Student: The target is an IS200/IS605 family transposase from unclassified Ignavibacteriota.

Target sequence: MSWVRIWVHIVFSTKNREPLLKDNLRDYVFDHIRQTAKERNIYIKSIDGWEDHCHCLIRLNKDESLNTLVQQIKVESTTWMNKSNLIKGFEWEDDYLAVSVSESNLEKVIHYIDSQSEHHKFKSFDEEYKDFLEYFK

Starting minibinder: MLAAADKLLELAAAAESEESLMVQFGVIVSDDIDELRERGSISDERIREIFLEYGRALHAILKENGVEFDDEGFREHIERSAERMRRRYRR

Tutor: All the structures and binding effects we discuss are computed predictions rather than measurements.

Student: Would S81Q be a step backward for this binder?

Tutor: Yes, predicted binding worsens sharply. S81, in the binder's fourth helix, hydrogen-bonds to target Y28, while the mutant has no reliable docked structure. Glutamine can also form hydrogen bonds, but it is probably too long for a partner this close. The starting design remains the current lead.

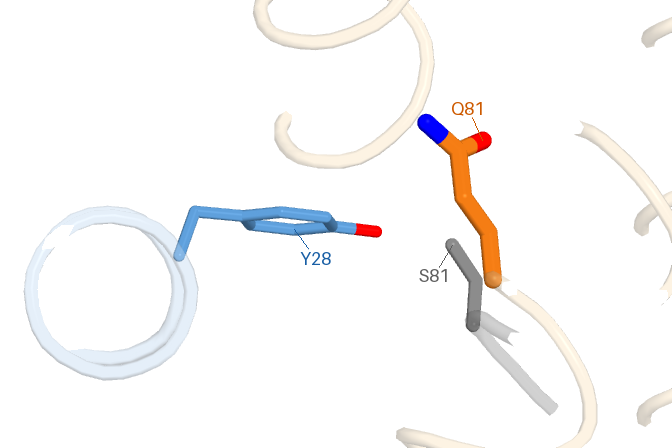
S81Q beside target Y28, with the old side chain in gray, the new one in orange and target residues in blue. The close-ups each come from a single predicted structure, whose polar contacts are dashed; a bond that most other predictions lack is treated as absent in the text.

Student: How does E16D affect binding strength?

Tutor: Predicted strength is essentially unaffected. In a binder loop, E16 only brushes target N85, and the shorter aspartate brushes target K83 instead. The charge is preserved and neither contact seems to matter much, so the current lead stays.

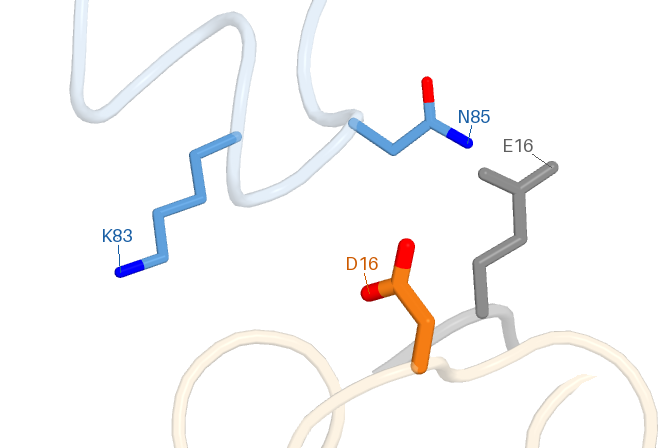
E16D with target K83 and N85.

Student: What is the expected binding outcome of V23A?

Tutor: Probably greatly diminished binding. V23, in the binder's second helix, rests against target Y28 and L86. With alanine, no dependable binding mode emerges. Trimming the valine to a methyl group likely leaves a gap in this hydrophobic patch, and valine is retained.

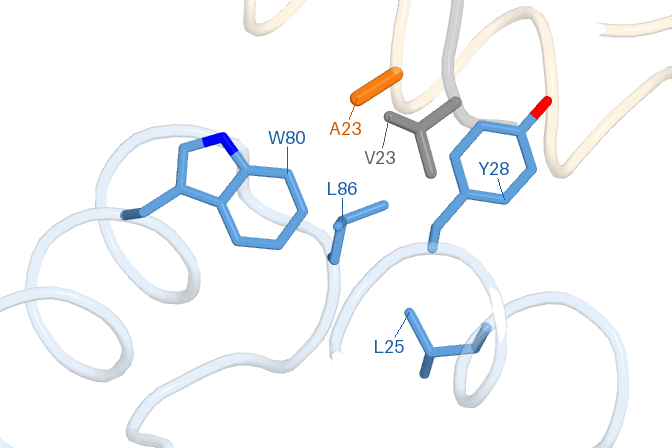
V23A among target L25, Y28, W80 and L86.

Student: Would M85Q set the binder back?

Tutor: Yes, predicted binding worsens, so it is dropped. Both side chains only graze target N24 from the fourth helix. Elsewhere, binder H77 loses its packing with target Y28, and binder R84 its packing with target D27. Methionine may help seat this helix, though its own contact does not explain the loss.

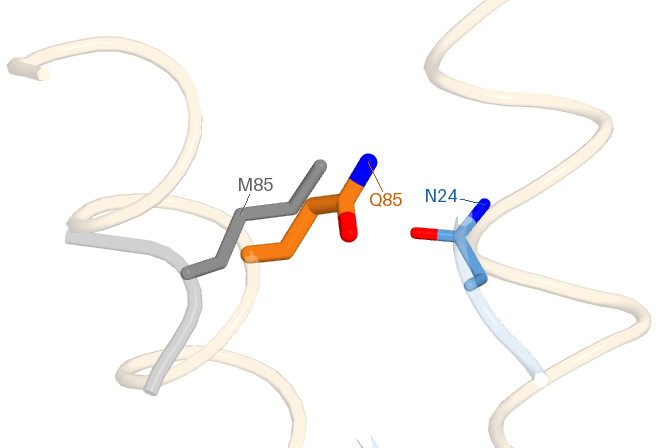
M85Q near target N24.

Student: What impact does R88S/R91W have on binding strength?

Tutor: Predicted strength decreases steeply, and the mutant cannot be placed with confidence. Near the binder's C-terminus, R88 forms a salt bridge with target D27, despite lying close to target R26, and R91 forms one with target D48. Removing positive charge opposite these aspartates plausibly hurts, but neither mutation can be blamed individually. Both are discarded.

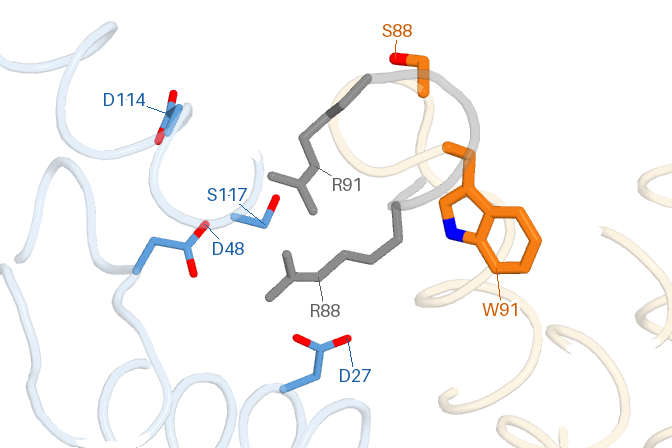
R88S/R91W laid onto the earlier design's pose, with target D27, D48, D114 and S117.

Student: What should we expect from S30Y?

Tutor: Probably much weaker binding. S30, in the second helix, nestles against target N24, whereas the tyrosine mutant finds no convincing fit. An aromatic ring is likely too bulky where the surfaces approach so closely. Serine stays.

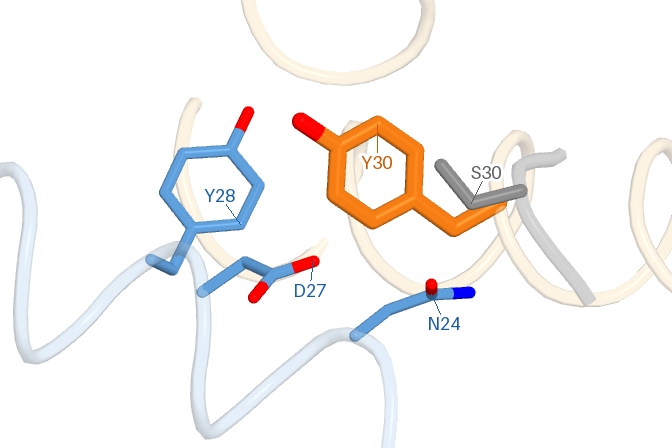
S30Y with target N24, D27 and Y28.

Student: Would D31M/R88E be a step backward?

Tutor: Yes, a large one in the predictions, with no trustworthy complex. Methionine cannot reproduce the hydrogen bond from binder D31 to target N24, and glutamate puts negative charge where R88 pairs with target D27. Either could be responsible, and neither is kept.

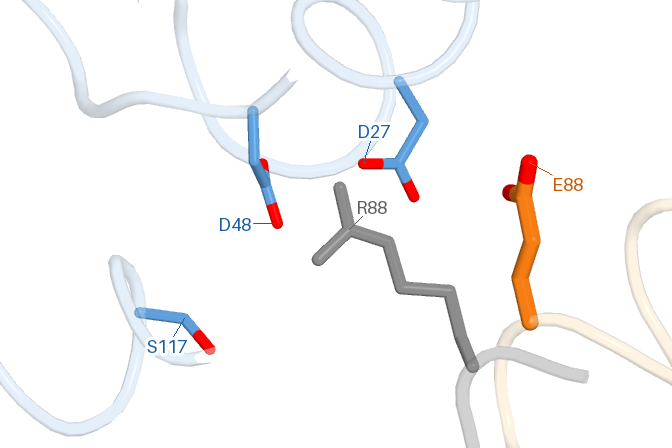
R88E laid onto the earlier design's pose, with target D27, D48 and S117.

Student: Identify the impact of D31Q alone on binding strength.

Tutor: Predicted strength falls sharply, and the docking is again uncertain. Glutamine is polar, but longer than aspartate and uncharged. The hydrogen bond from the second helix to target N24 seems to need aspartate's reach or charge, both of which methionine also changes. The current lead keeps D31.

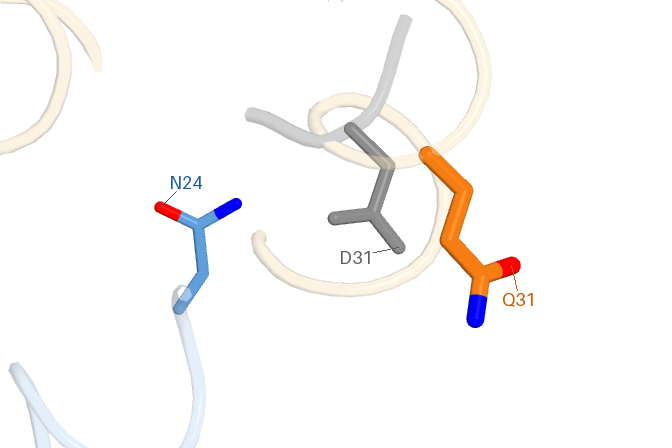
D31Q facing target N24.

Student: What is the expected outcome of R84Y?

Tutor: Probably far poorer binding, so it is set aside. From the fourth helix, binder R84 lies along target D27 and Y28 and forms a salt bridge with that aspartate. The mutant gives no credible arrangement to inspect. Tyrosine's long, rigid ring may not fit where a flexible arginine does.

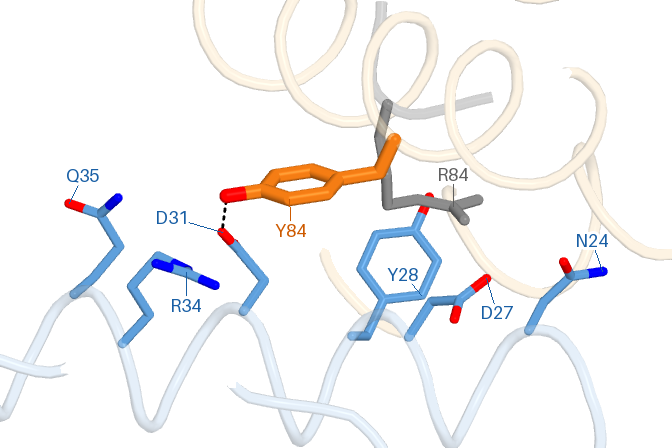
R84Y with target N24, D27, Y28 and D31.

Student: Would L9E/R88K be a step backward?

Tutor: No, a predicted step forward. Position 9, in the binder's first helix, makes no lasting target contact with either residue. The binder shifts, and K88 hydrogen-bonds to target N24, replacing arginine's salt bridge to target D27 and its unfavorable approach to target R26. That suggests a role for lysine, but the mutations are not tested separately. Both enter the current lead.

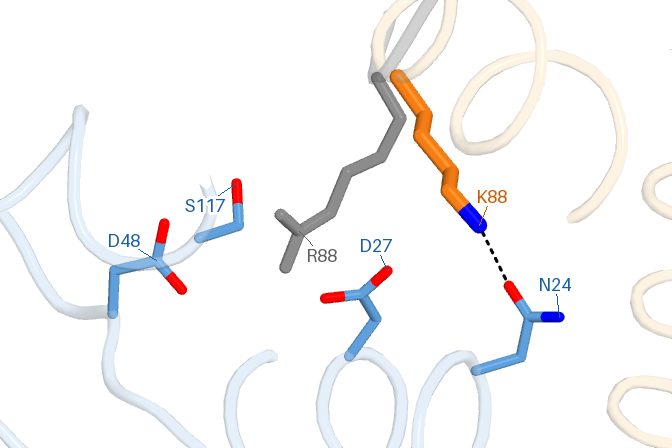
R88K with target N24, D27 and D48.

Student: How does D34S change binding strength?

Tutor: Predicted strength decreases. Serine preserves the hydrogen bond from this second-helix position to target N24, but the binder moves. The backbone of binder S30 gains a hydrogen bond to target N24, and binder K88 gains a salt bridge to target D23, while binder E19 stops packing against target W80. Perhaps aspartate holds a better overall alignment. It stays.

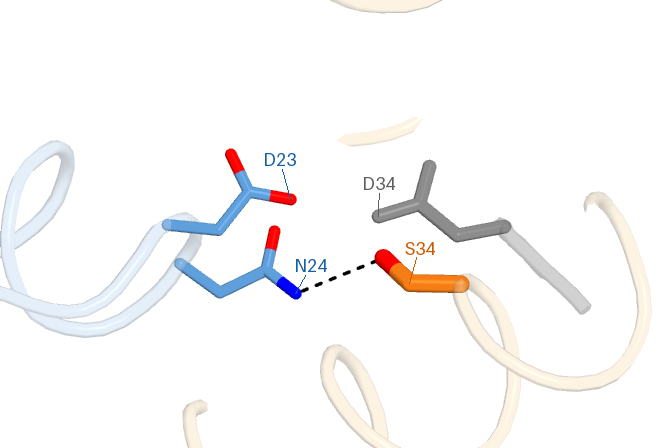
D34S beside target D23 and N24.

Student: What is the likely result of S20N/V23W?

Tutor: Probably greatly diminished binding. Binder N20 keeps serine's hydrogen bond to the backbone of target S84, but leans on target N85 instead of S84. Binder W23 retains valine's contacts in the current lead, target Y28, W80 and L86, and adds target S84. The binder shifts, and its E19 loses packing with target W80. Extra bulk may displace the second helix, though either mutation could be the cause. Neither is adopted.

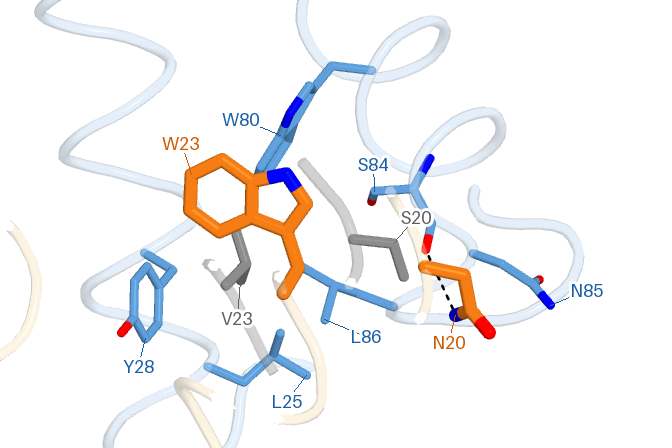
S20N/V23W with target Y28, W80, S84, N85 and L86.

Student: Would G26Q cost the binder anything?

Tutor: Yes, predicted binding worsens greatly, with no well-defined complex. Binder G26 makes only glancing contact with target Y28, but having no side chain may be what lets the second helix lie so near the ring. Glutamine would probably crowd it, and glycine is kept.

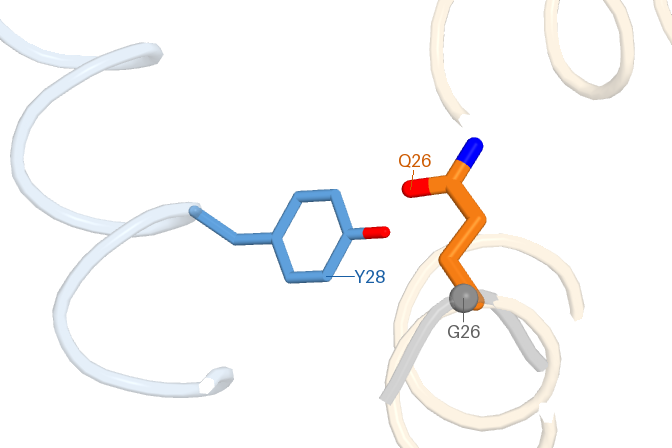
G26Q next to target Y28.

Student: Identify the impact of R84I on binding strength.

Tutor: Predicted strength increases, making this the current lead. Isoleucine gives up the salt bridge but still presses against target D27 and Y28, and now target D31 too. As the binder resettles, its G26 backbone hydrogen-bonds to target Y28, its S81 packs against that ring, and its R80 forms a salt bridge with target D31. Since tyrosine and isoleucine both remove the charge, their opposite outcomes probably reflect shape.

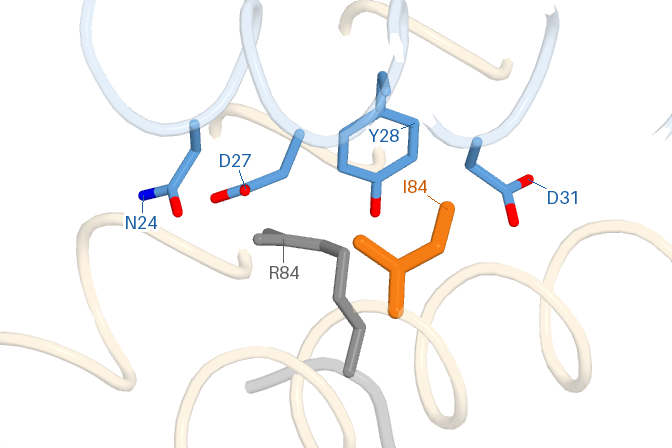
R84I with target N24, D27, Y28 and D31.

Student: What is the expected binding outcome of E16V?

Tutor: Probably unchanged binding. In the current lead, E16 has no persistent target contact, and valine just skims target N85. Together with the aspartate mutant, this suggests a tolerant loop position at the interface's edge. E16 remains.

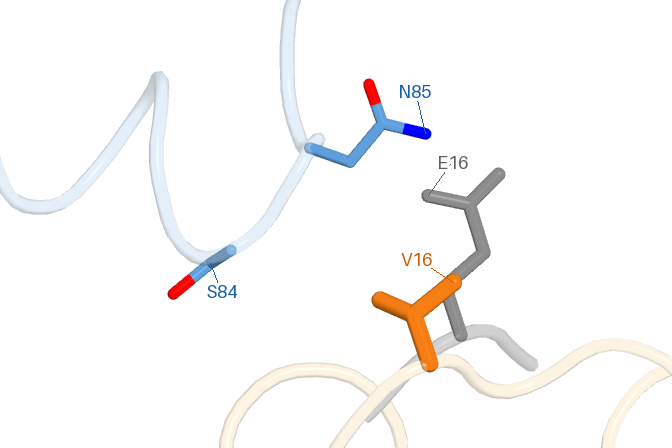
E16V near target S84 and N85.

Student: Would V27L be a step backward?

Tutor: No, the predictions make it a step forward, and it joins the current lead. From the second helix, leucine meets the same target residues as valine: N24, L25 and Y28. Binder M85 also gains packing with target N24. The slightly larger hydrophobic side chain probably fills the space more completely.

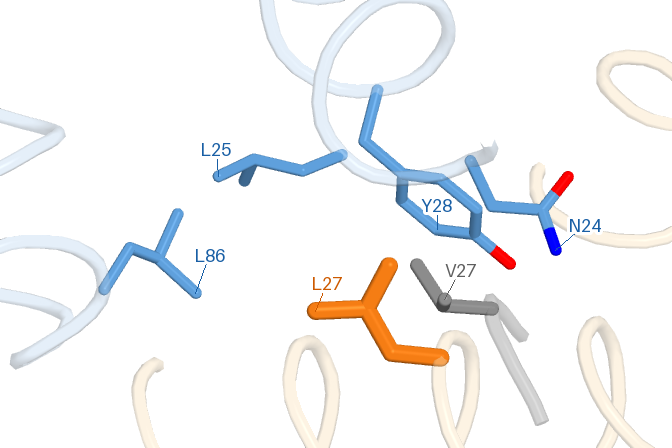
V27L among target N24, L25, Y28 and L86.

Student: What does R75A do to binding strength?

Tutor: Predicted strength is about the same. This fourth-helix position makes no sustained contact with the target as either arginine or alanine, so there is apparently little to gain or lose. The current lead is unchanged.

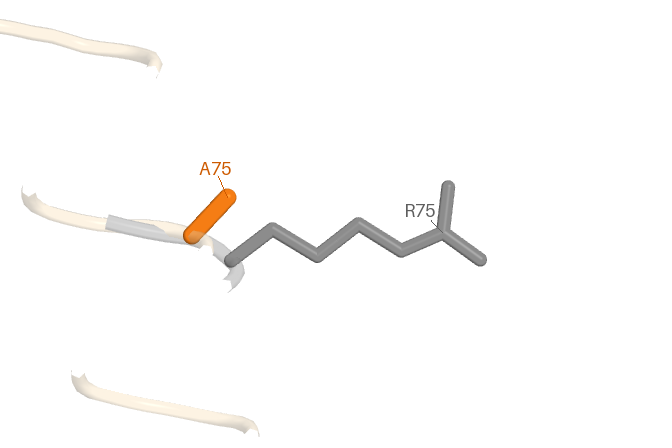
R75A, with no target residue close enough to be drawn.

Student: What outcome is expected for L27I?

Tutor: Probably unchanged binding. Isoleucine keeps leucine's packing with target L25 and Y28, though not with target N24. The two side chains have similar volumes, which suggests that size matters more here than branching. Leucine stays.

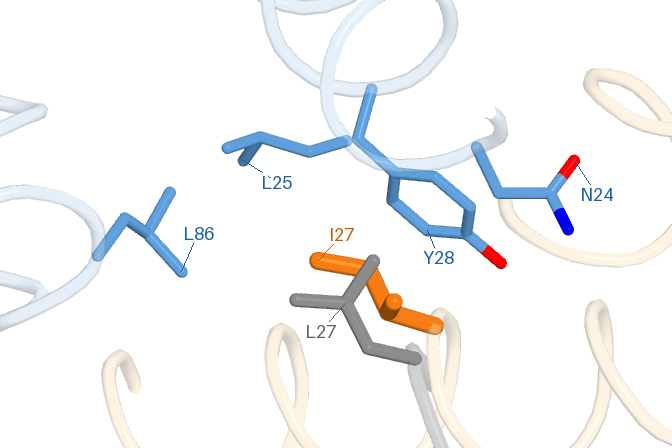
L27I with target N24, L25, Y28 and L86.

Student: Which design comes out best overall?

Tutor: The one carrying L9E/V27L/R84I/R88K. It has a confidently modelled interface and is predicted to bind far better than the starting design.

Its sequence is: MLAAADKLEELAAAAESEESLMVQFGLIVSDDIDELRERGSISDERIREIFLEYGRALHAILKENGVEFDDEGFREHIERSAEIMRRKYRR

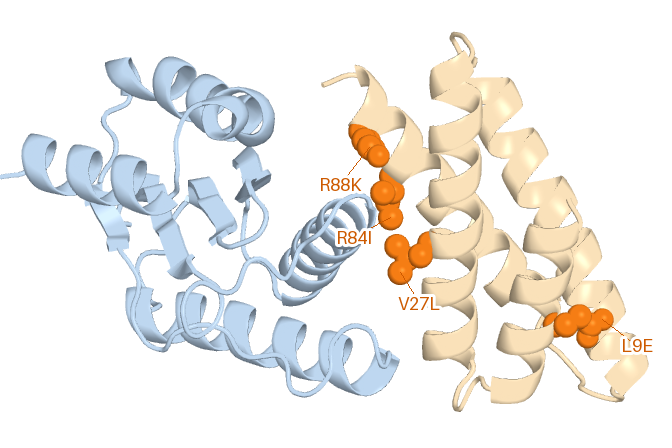
The whole final complex, with the target in pale blue, the binder in pale orange and side chains that differ from the start as orange spheres.

Student: What does this target want from a binder?

Tutor: The predictions favor a close fit of the binder's second and fourth helices around target Y28 and N24. Binder G26, S30 and S81 all hydrogen-bond to Y28 in the final model, glycine through its backbone, and they appear to need to stay small. Around them, moderate hydrophobic side chains do best: valine at 23 against target W80 and L86, leucine or isoleucine at 27 against target L25 and Y28, and isoleucine at 84 against target D27, Y28 and D31.

At target N24, the predictions favor aspartates at binder positions 31 and 34 for hydrogen bonding and methionine at 85 for packing. The best design also has K88 bonding to N24, and arginines opposite acidic target residues: R80 with D31, and R91 with D27 and D48. At the other end, binder E19 hydrogen-bonds to target W80, and binder S20 and Q24 to the backbone of target S84. The individual value of these contacts is untested, while binder positions 16 and 75 look tolerant.

The predictions argue against bulk at binder positions 26, 30 and 81, tyrosine at 84, shrinking V23, or replacing D31, D34 or M85 with the neutral polar residues tried. Tryptophan at 23 and loss of positive charge at 88 and 91 are also suspect, though seen only in combined mutants.